YqfC is a sporulation protein from a Clostridiales bacterium, and the sequence used here may be a single domain of it.

Target: MFDKIKNLQIFTTGKELRDRVNEHWIQIEGRRKLVLENCKKVLYCDDNEVRLQSDFVVKITGTSLELKSLCNDYMAVVGYIRQIEFES

The site consists of a strand running from K40 to C45, the loop residue C39 just before it, and the strand residues L67, K68, S69 and M75. The binder is a 126-residue nanobody that meets this surface with all three of its variable loops, CDR1, CDR2 and CDR3.

Starting nanobody: QVQLVESGGGSVQAGGSLRLSCAASGNIKHILMMGWFRQAPGKEREGVAALVRVLGKTYYADSVKGRFTVSLDNAKNTVYLQMNSLKPEDTALYYCAAASNFDLAKPLGPDEYDYWGQGTQVTVSA

Co-folded model of the target and the binder:
């Protein structure tokens, strides 16, 4: 992404940058549920840690974590969430 | 390491049924995806069916939908492929495969799988 910003021919408006790196949203319902839009990959999953990838990687740490597919584009992590970390 | 051992292959007449088994052993705690692939002579390996362990979600190639069913016995760490209404074009060497992560867009892509069994032959006569 940032390589495109460094190119001289990329005269990028804020709109174009937002469109190219339009990060999909995350919904958090208390400390019990996280929903990720447009989940592309599941990188790791056990009852203490889940790592999901959309346009970015999110790591969810806690206890009694379960992964659930809600509909086509939405992946949910339910349980007792202690930490949410974004890994580039 | 993960070891995958297929069994249940054999010969059957068209219209018949077979059930393949794949027993997984070793460091299987983090296996998220298990799948079945097949390769006929002179053809590329193609995905047949896959199952996401943590979601219970299944995927099938169009050519086998409605005829094949993939399932998992967690207690035995064994994935099954129930093959019904078999056709001569189902003749192939069938492989079990497993992955420690998965791409939701490519559940039947062979490049997504890290571990492979030796294969079991299925032959369907006309």
């Amino acid at each position: 992404m940032f390589d495109k910003i460094k190119n001289l021919q990329i005269f990028t408006t804020g709109k174009e940058l937002r469109d190219r790196v339009n990060e999909h949203w995350i919904q958090i319902e208390g400390r019990r549920k996280l929903v990720l839009e447009n989940c592309k990959k599941v990188l790791y999953c056990d009852d203490n840690e889940v790592r999901l990838q959309s346009d970015f990687v999110v790591k969810i740490t806690g206890t009694s974590l379960e992964l659930k597919s809600l509909c086509n584009d939405y992946m949910a992590v339910v349980g007792y969430i202690r930490q949410i970390e974004f890994e580039s | 390491q993960v070891q995958l051992v297929e069994s249940g292959g054999g010969s059957v007449q068209a219209g018949g049924s077979l059930r393949l088994s794949c027993a997984a052993s070793g460091n299987i705690k983090h296996i998220l995806m298990m799948g079945w692939f097949r390769q006929a002579p002179g053809k590329e390996r193609e995905g047949v069916a896959a199952l996401v362990r943590v979601l219970g979600k299944t995927y099938y190639a169009d050519s086998v939908k409605g005829r094949f069913t993939v399932s998992l016995d967690n207690a035995k760490n064994t994935v099954y492929l129930q093959m019904n209404s078999l056709k001569p074009e189902d003749t192939a060497l069938y492989y079990c495969a497993a992955a420690s992560n998965f791409d939701l867009a490519k559940p039947l892509g062979p490049d997504e799988y890290d571990y492979w069994g030796q294969g079991t032959q299925v032959t369907v006569s006309a």

Residues are numbered sequentially along each chain, not by an antibody scheme. Every structure, and every judgment that binding rises, falls or holds steady, comes from computation rather than experiment. All mutations are in the nanobody, and each mutant is built on and compared with the current lead, initially the starting sequence.

## Mutant 1: F102→V and G109→L

In CDR3, F102 packs against target V42 and shares a backbone hydrogen bond with it, while G109 makes no lasting contact. The double mutant is predicted to outperform the starting nanobody and becomes the current lead.

V102 keeps the hydrogen bond but gives up the packing, L109 stays off the target, and nanobody L104 loses contact with target M75. These contacts do not explain the gain, though they suggest that position 102 can do without a large ring.

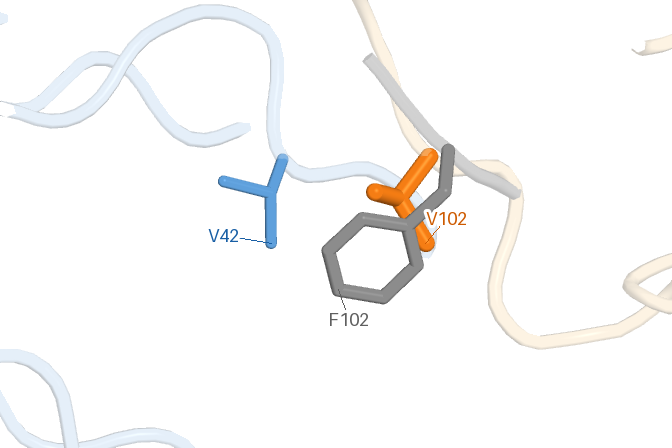
F102→V beside target V42, with the old side chain in gray, the new one in orange and target residues in blue. Dashes in these pictures mark polar contacts in a single prediction; a bond that most other predictions lack is treated as absent in the text.

## Mutant 2: L104→F

L104 in CDR3 rests on target C39 and K40, and its backbone hydrogen-bonds to that of K40. When phenylalanine is introduced, predicted binding improves, and the mutation is carried forward.

F104 retains those contacts and adds target K41, V42 and M75. The broad ring probably covers more of a nonpolar patch formed by cysteine, valine, methionine and the hydrocarbon stems of the lysines. As the only change, it can take the credit.

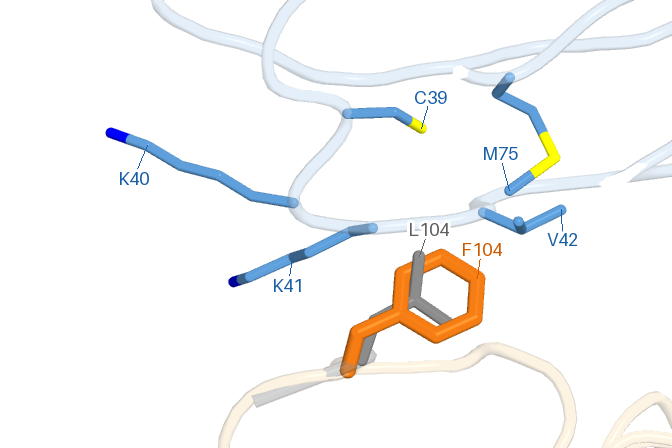
L104→F among target C39, K40, K41, V42 and M75.

## Mutant 3: K57→R

K57 in CDR2 only grazes target S69. Should arginine replace it, the target is expected to be held about equally tightly, so the current lead stands.

R57 does form a hydrogen bond to S69. A peripheral bond like this may gain little over the bonds both groups could make with water.

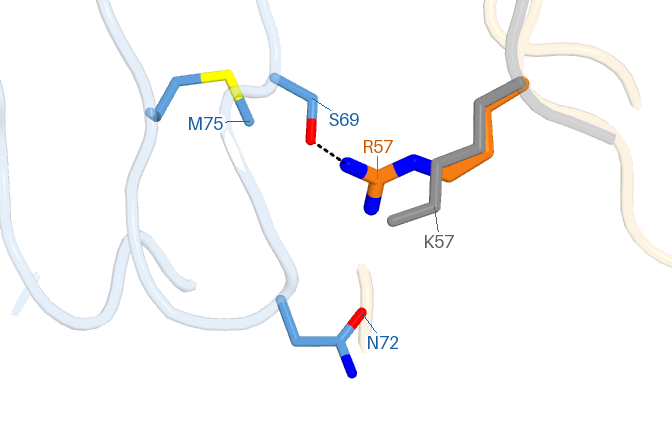
K57→R near target S69, N72 and M75.

## Mutant 4: L32→I and D103→E

L32 in CDR1 lies against target V42, Y44 and C45, and D103 in CDR3 against target K41. The calculations indicate that the pair strongly disfavors complex formation, and it is dropped.

No reliable pose emerges, so new contacts cannot be read. Both changes look conservative, but isoleucine branches closer to the backbone and glutamate is one carbon longer. Either could upset a close fit.

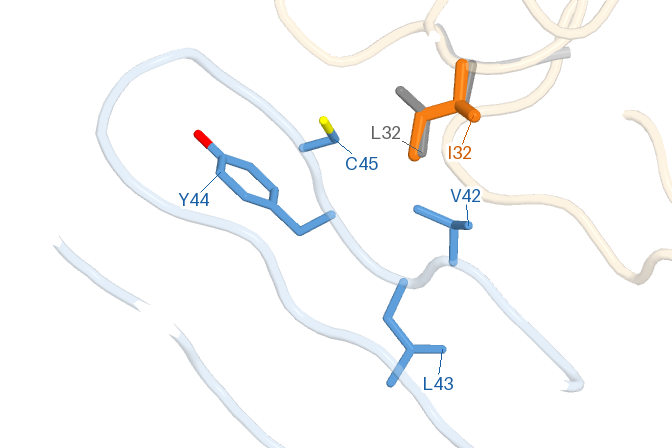
L32→I with target V42, L43, Y44 and C45.

## Mutant 5: H30→R and S100→F

H30 in CDR1 packs on target Y44 and hydrogen-bonds to it, while S100 in CDR3 brushes target L43. This mutant is predicted to bind better than the current lead and takes its place.

R30 still lies against Y44, without the hydrogen bond, and F100 makes only slight contact with L43. That bond is evidently dispensable in the model. Arginine's flat tip may suit the tyrosine ring, or phenylalanine may steady CDR3, but the two effects are not separated.

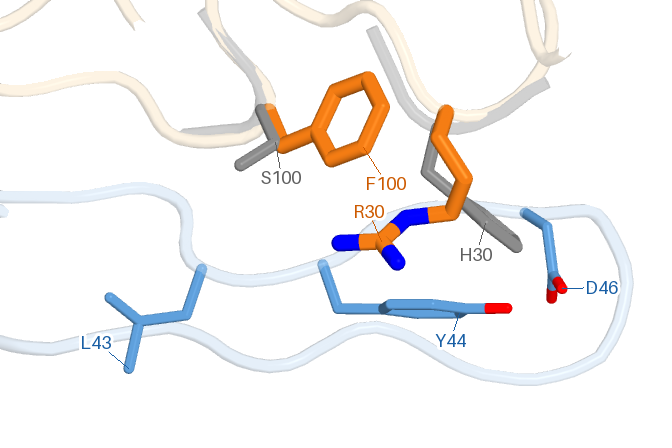
H30→R and S100→F near target L43, Y44 and D46.

## Mutant 6: V54→L and F104→I

V54 in CDR2 touches target C45, and F104 covers target C39 through V42 plus M75. With both mutations introduced, predicted binding is greatly weakened, and neither is kept.

The complex cannot be modelled with confidence. Losing the ring at 104 is a plausible cause, given the second mutant, but a longer side chain at 54 might also crowd C45.

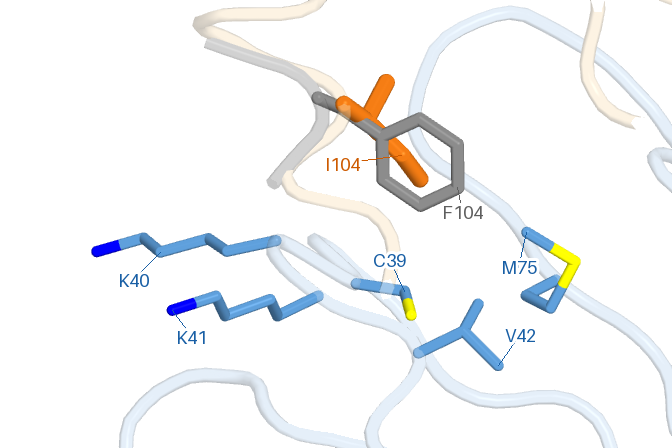
F104→I with target C39, K40, K41, V42 and M75.

## Mutant 7: M33→L and N101→E

M33 in CDR1 has no stable target contact, and N101 in CDR3 lightly touches target V42 and L43. Should both mutations be adopted, the target is expected to be held more tightly. This becomes the current lead.

E101 now packs on L43, L33 remains off the target, and a marginal contact between nanobody V102 and target V42 drops out. Glutamate's longer stem may reach the leucine better, and its charge may suit the lysine-bearing strand. An internal effect of L33 is also possible.

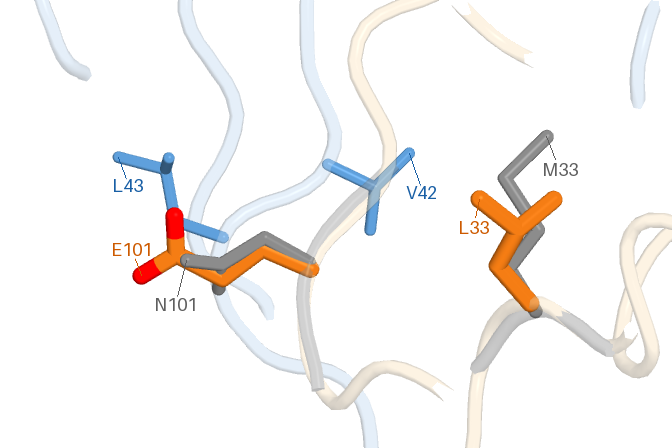
N101→E and M33→L, with target V42 and L43.

## Mutant 8: R30→L and V102→W

R30 rests on target Y44, and V102 bonds to target V42 through the backbone. By calculation, these mutations disfavor complex formation, so the current lead is retained.

L30 still meets Y44, and W102 keeps the backbone bond while packing on target V42 and M75. Nanobody D103 gains a salt bridge to target K41, but nanobody L55 loses target S69. Added contacts thus need not improve a prediction. Tryptophan may shift the loops, or leucine may partner tyrosine less well than arginine does.

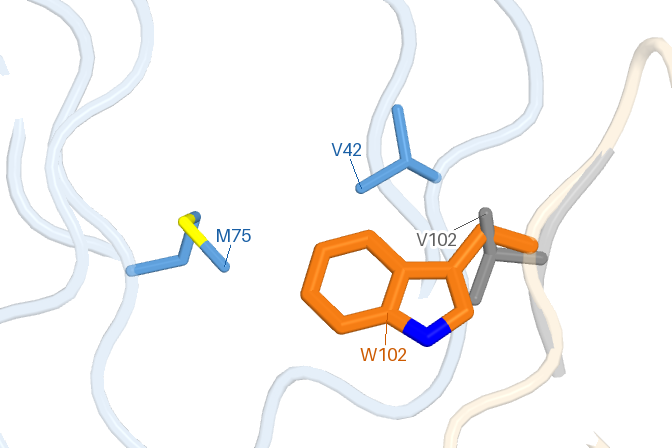
V102→W beside target V42 and M75.

## Mutant 9: I31→V

I31 in CDR1 makes no persistent target contact. The valine mutant matches the current lead in predicted binding and is not adopted.

V31 is likewise out of contact. Although it sits between two interface residues, its side chain apparently can lose a carbon without disturbing them.

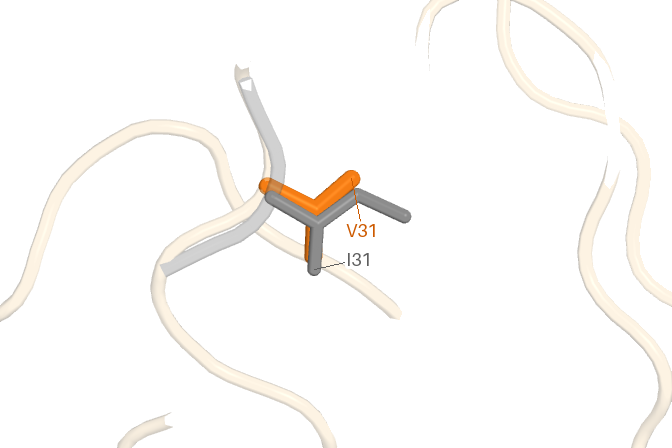
I31→V, with no target residue close enough to draw.

## Mutant 10: E101→L and D103→E

In CDR3, E101 packs on target L43 and D103 on target K41. When both are replaced, modelled binding falls sharply, and the mutant is discarded.

There is no trustworthy pose to inspect. D103→E has now appeared in two large predicted losses, which casts suspicion on the longer acid. It is never tested alone, however, and removing the charge at 101 could also matter.

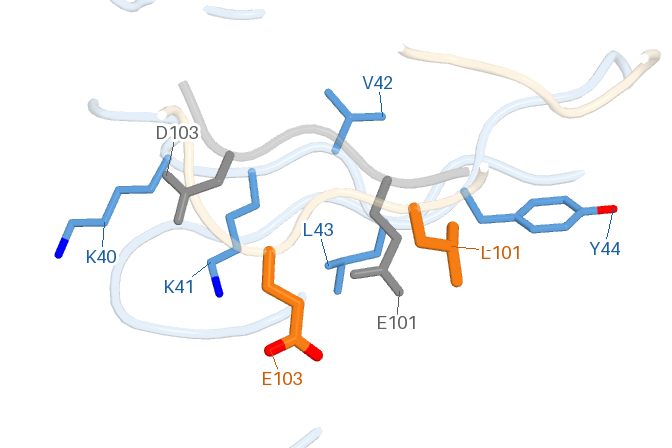
D103→E and E101→L, laid onto the earlier design's pose, with target K40 through Y44.

## Mutant 11: I31→V and E112→G

Neither I31 in CDR1 nor E112 in CDR3 regularly touches the target. Should both change, the target is predicted to be held about as tightly, and the current lead stays.

Neither new residue makes contact, though nanobody V102 regains its packing on target V42. Since I31→V is neutral alone, the charge at 112 seems to contribute little.

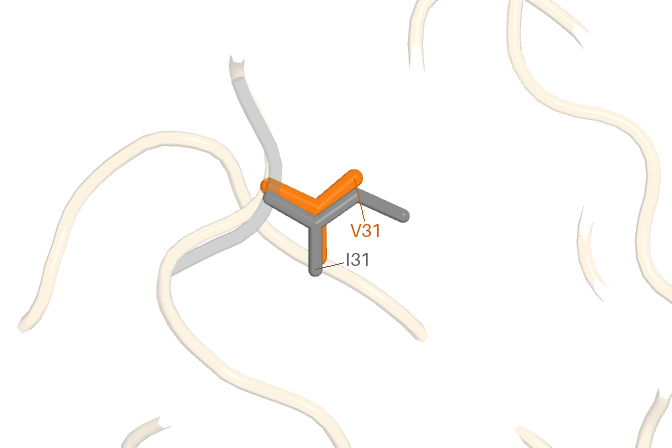
I31→V, shown without target residues because none lies near enough.

## Mutant 12: M34→Y and V52→I

M34 in CDR1 and V52 in CDR2 both lack steady target contacts. The calculations find this pair neutral toward complex formation, so it is not carried forward.

The larger side chains still do not engage the target, which probably explains why the added bulk brings nothing.

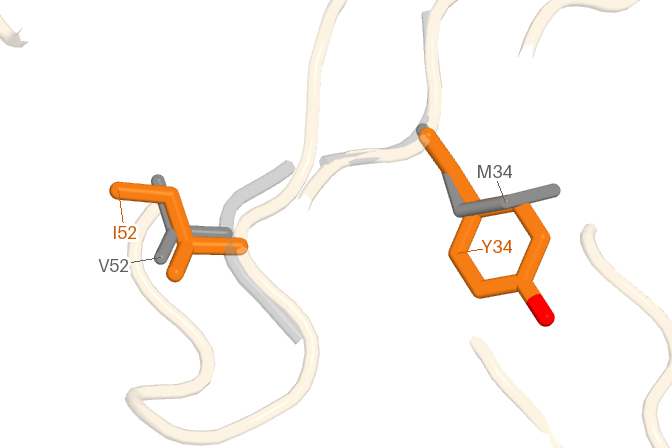
M34→Y and V52→I, with no target residue within drawing range.

## Mutant 13: I28→V

I28 lies early in CDR1, outside the contact surface. With valine here, the nanobody is predicted to bind about as well as the current lead, which remains in place.

V28 makes no lasting contact either, and the loop appears to tolerate the smaller side chain.

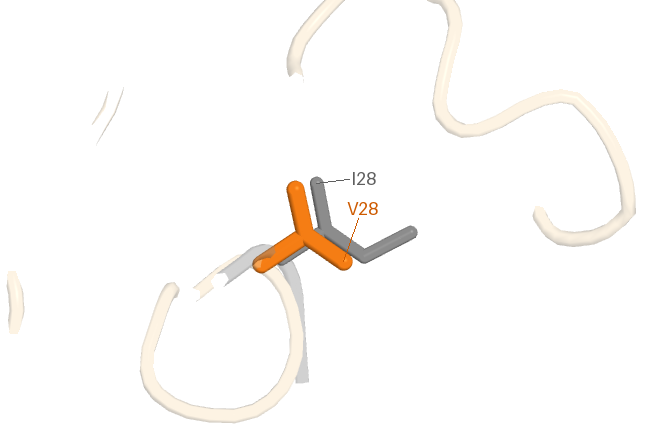
I28→V, too far from the target for any of its residues to be drawn.

## Mutant 14: I28→V and A105→G

The same CDR1 mutation is paired with one at A105 in CDR3, which also has no steady target contact. Predicted binding is left essentially unchanged, and the pair is set aside.

Neither replacement engages the target. Glycine can loosen a loop, but no cost is apparent even next to nanobody F104.

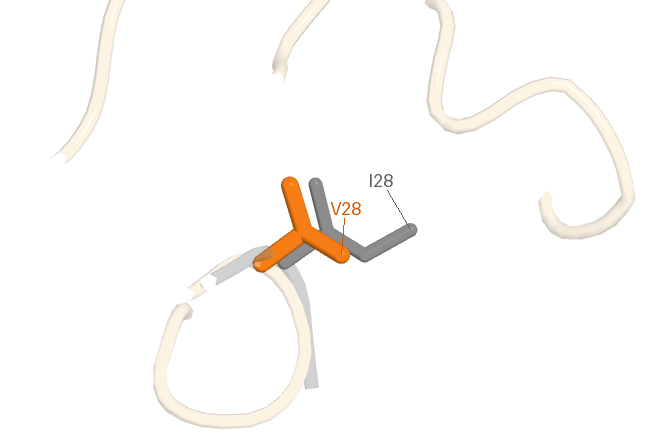
I28→V, with no target residue near enough to show.

## Mutant 15: L32→R

L32 sits against target V42, Y44 and C45. Should it become arginine, the target is expected to be held far more weakly, so leucine stays.

No dependable pose is found. This single mutation isolates position 32, and the likely explanation is that a long, charged side chain fits poorly on a largely nonpolar patch, where it would have to shed water.

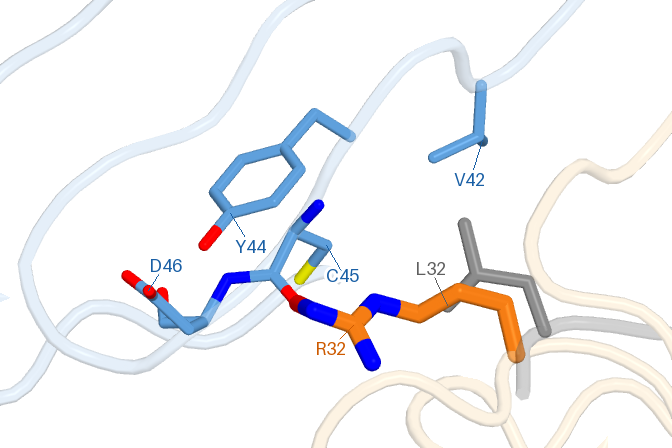
L32→R with target V42, Y44, C45 and D46.

## Mutant 16: A105→G and E112→G

A105 and E112 are both CDR3 residues without a firm target contact. Computed complex formation is about as favorable with two glycines, and the current lead is kept.

G105 just skims target K40, G112 stays clear, and nanobody V102 again packs on target V42. Neither original side chain seems necessary for the modelled interface.

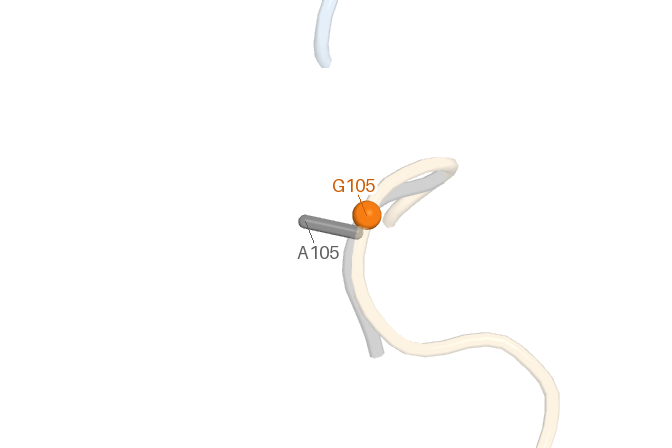
A105→G, with no target residue close enough to include.

## Mutant 17: I28→V and K29→R

I28 and K29 in CDR1 make no sustained contact with the target. The double mutant equals the current lead in predicted binding and does not replace it.

Both new residues remain off the interface. Arginine preserves lysine's positive charge, so the target probably sees little difference.

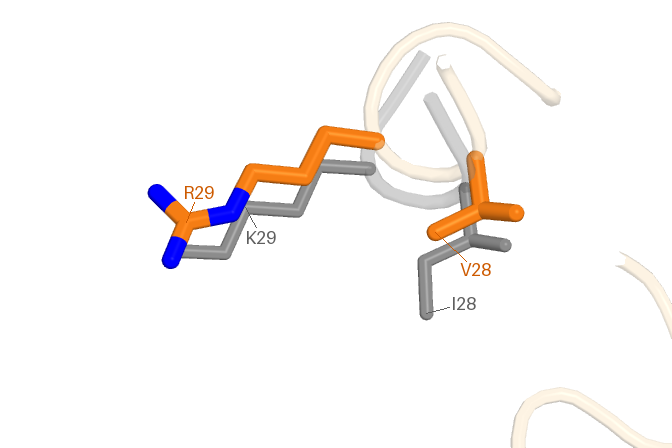
K29→R and I28→V, with no target residue in drawing range.

## Mutant 18: L32→I and F104→S

L32 contacts target V42, Y44 and C45, while F104 spans target C39 through V42 and M75. When both mutations are introduced, predicted binding is much weaker, and they are rejected.

The binding pose becomes uncertain. A small, polar serine could hardly replace the ring's packing, and isoleucine may misfit at 32, but their shares of the loss are unknown.

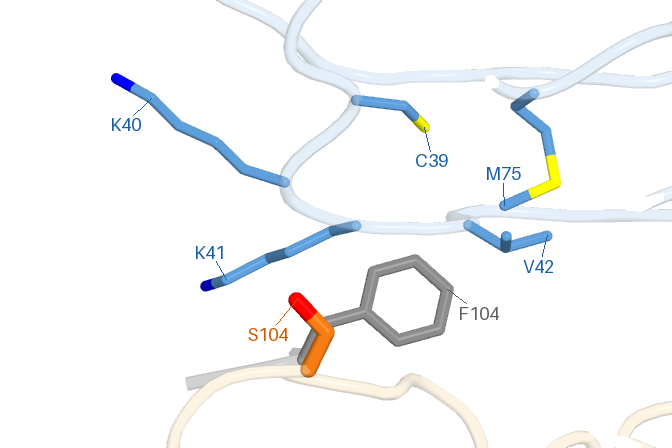
F104→S with target C39, K40, K41, V42 and M75.

## The resulting design

The best design overall is mutant 7, carrying H30→R, M33→L, S100→F, N101→E, F102→V, L104→F and G109→L. It is predicted to bind far better than the starting nanobody, and its interface is modelled with confidence.

Final nanobody: QVQLVESGGGSVQAGGSLRLSCAASGNIKRILLMGWFRQAPGKEREGVAALVRVLGKTYYADSVKGRFTVSLDNAKNTVYLQMNSLKPEDTALYYCAAAFEVDFAKPLLPDEYDYWGQGTQVTVSA

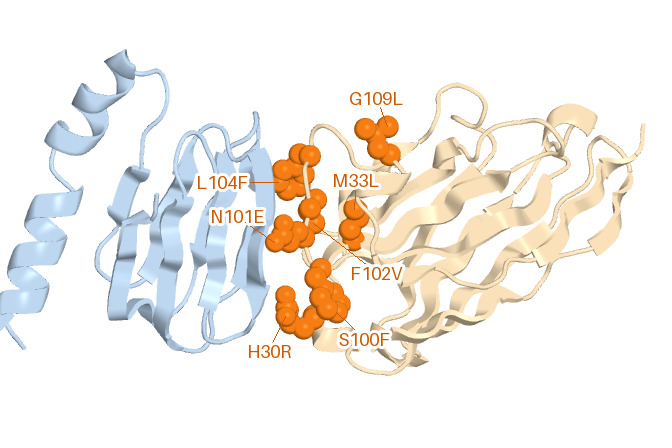
The whole final complex, with the target in pale blue, the nanobody in pale orange and side chains that differ from the start as orange spheres.

## What YqfC wants from a binder

The predictions favor a CDR3 that lies along the target strand, with backbone hydrogen bonds from nanobody 102 to target V42 and from nanobody 104 to target K40. The clearest side-chain preferences are phenylalanine at 104, covering target C39 through V42 and M75, and leucine at 32, against target V42, Y44 and C45.

Around these, the favored design places R30 on target Y44, E101 on target L43, a compact valine at 102, D103 on target K41 and V54 on target C45. These preferences are less certain because they come from paired mutations. Nanobody L55 covers target L67, K68, S69 and M75 but is never varied.

The predictions argue against arginine at 32 and, more tentatively, against isoleucine there, isoleucine or serine at 104, glutamate at 103, and the pairing of L30 with W102. The changes tried at 28, 29, 31, 34, 52, 57, 105 and 112 offer little predicted benefit. What the models appear to reward is well-fitted nonpolar packing alongside the backbone hydrogen bonds.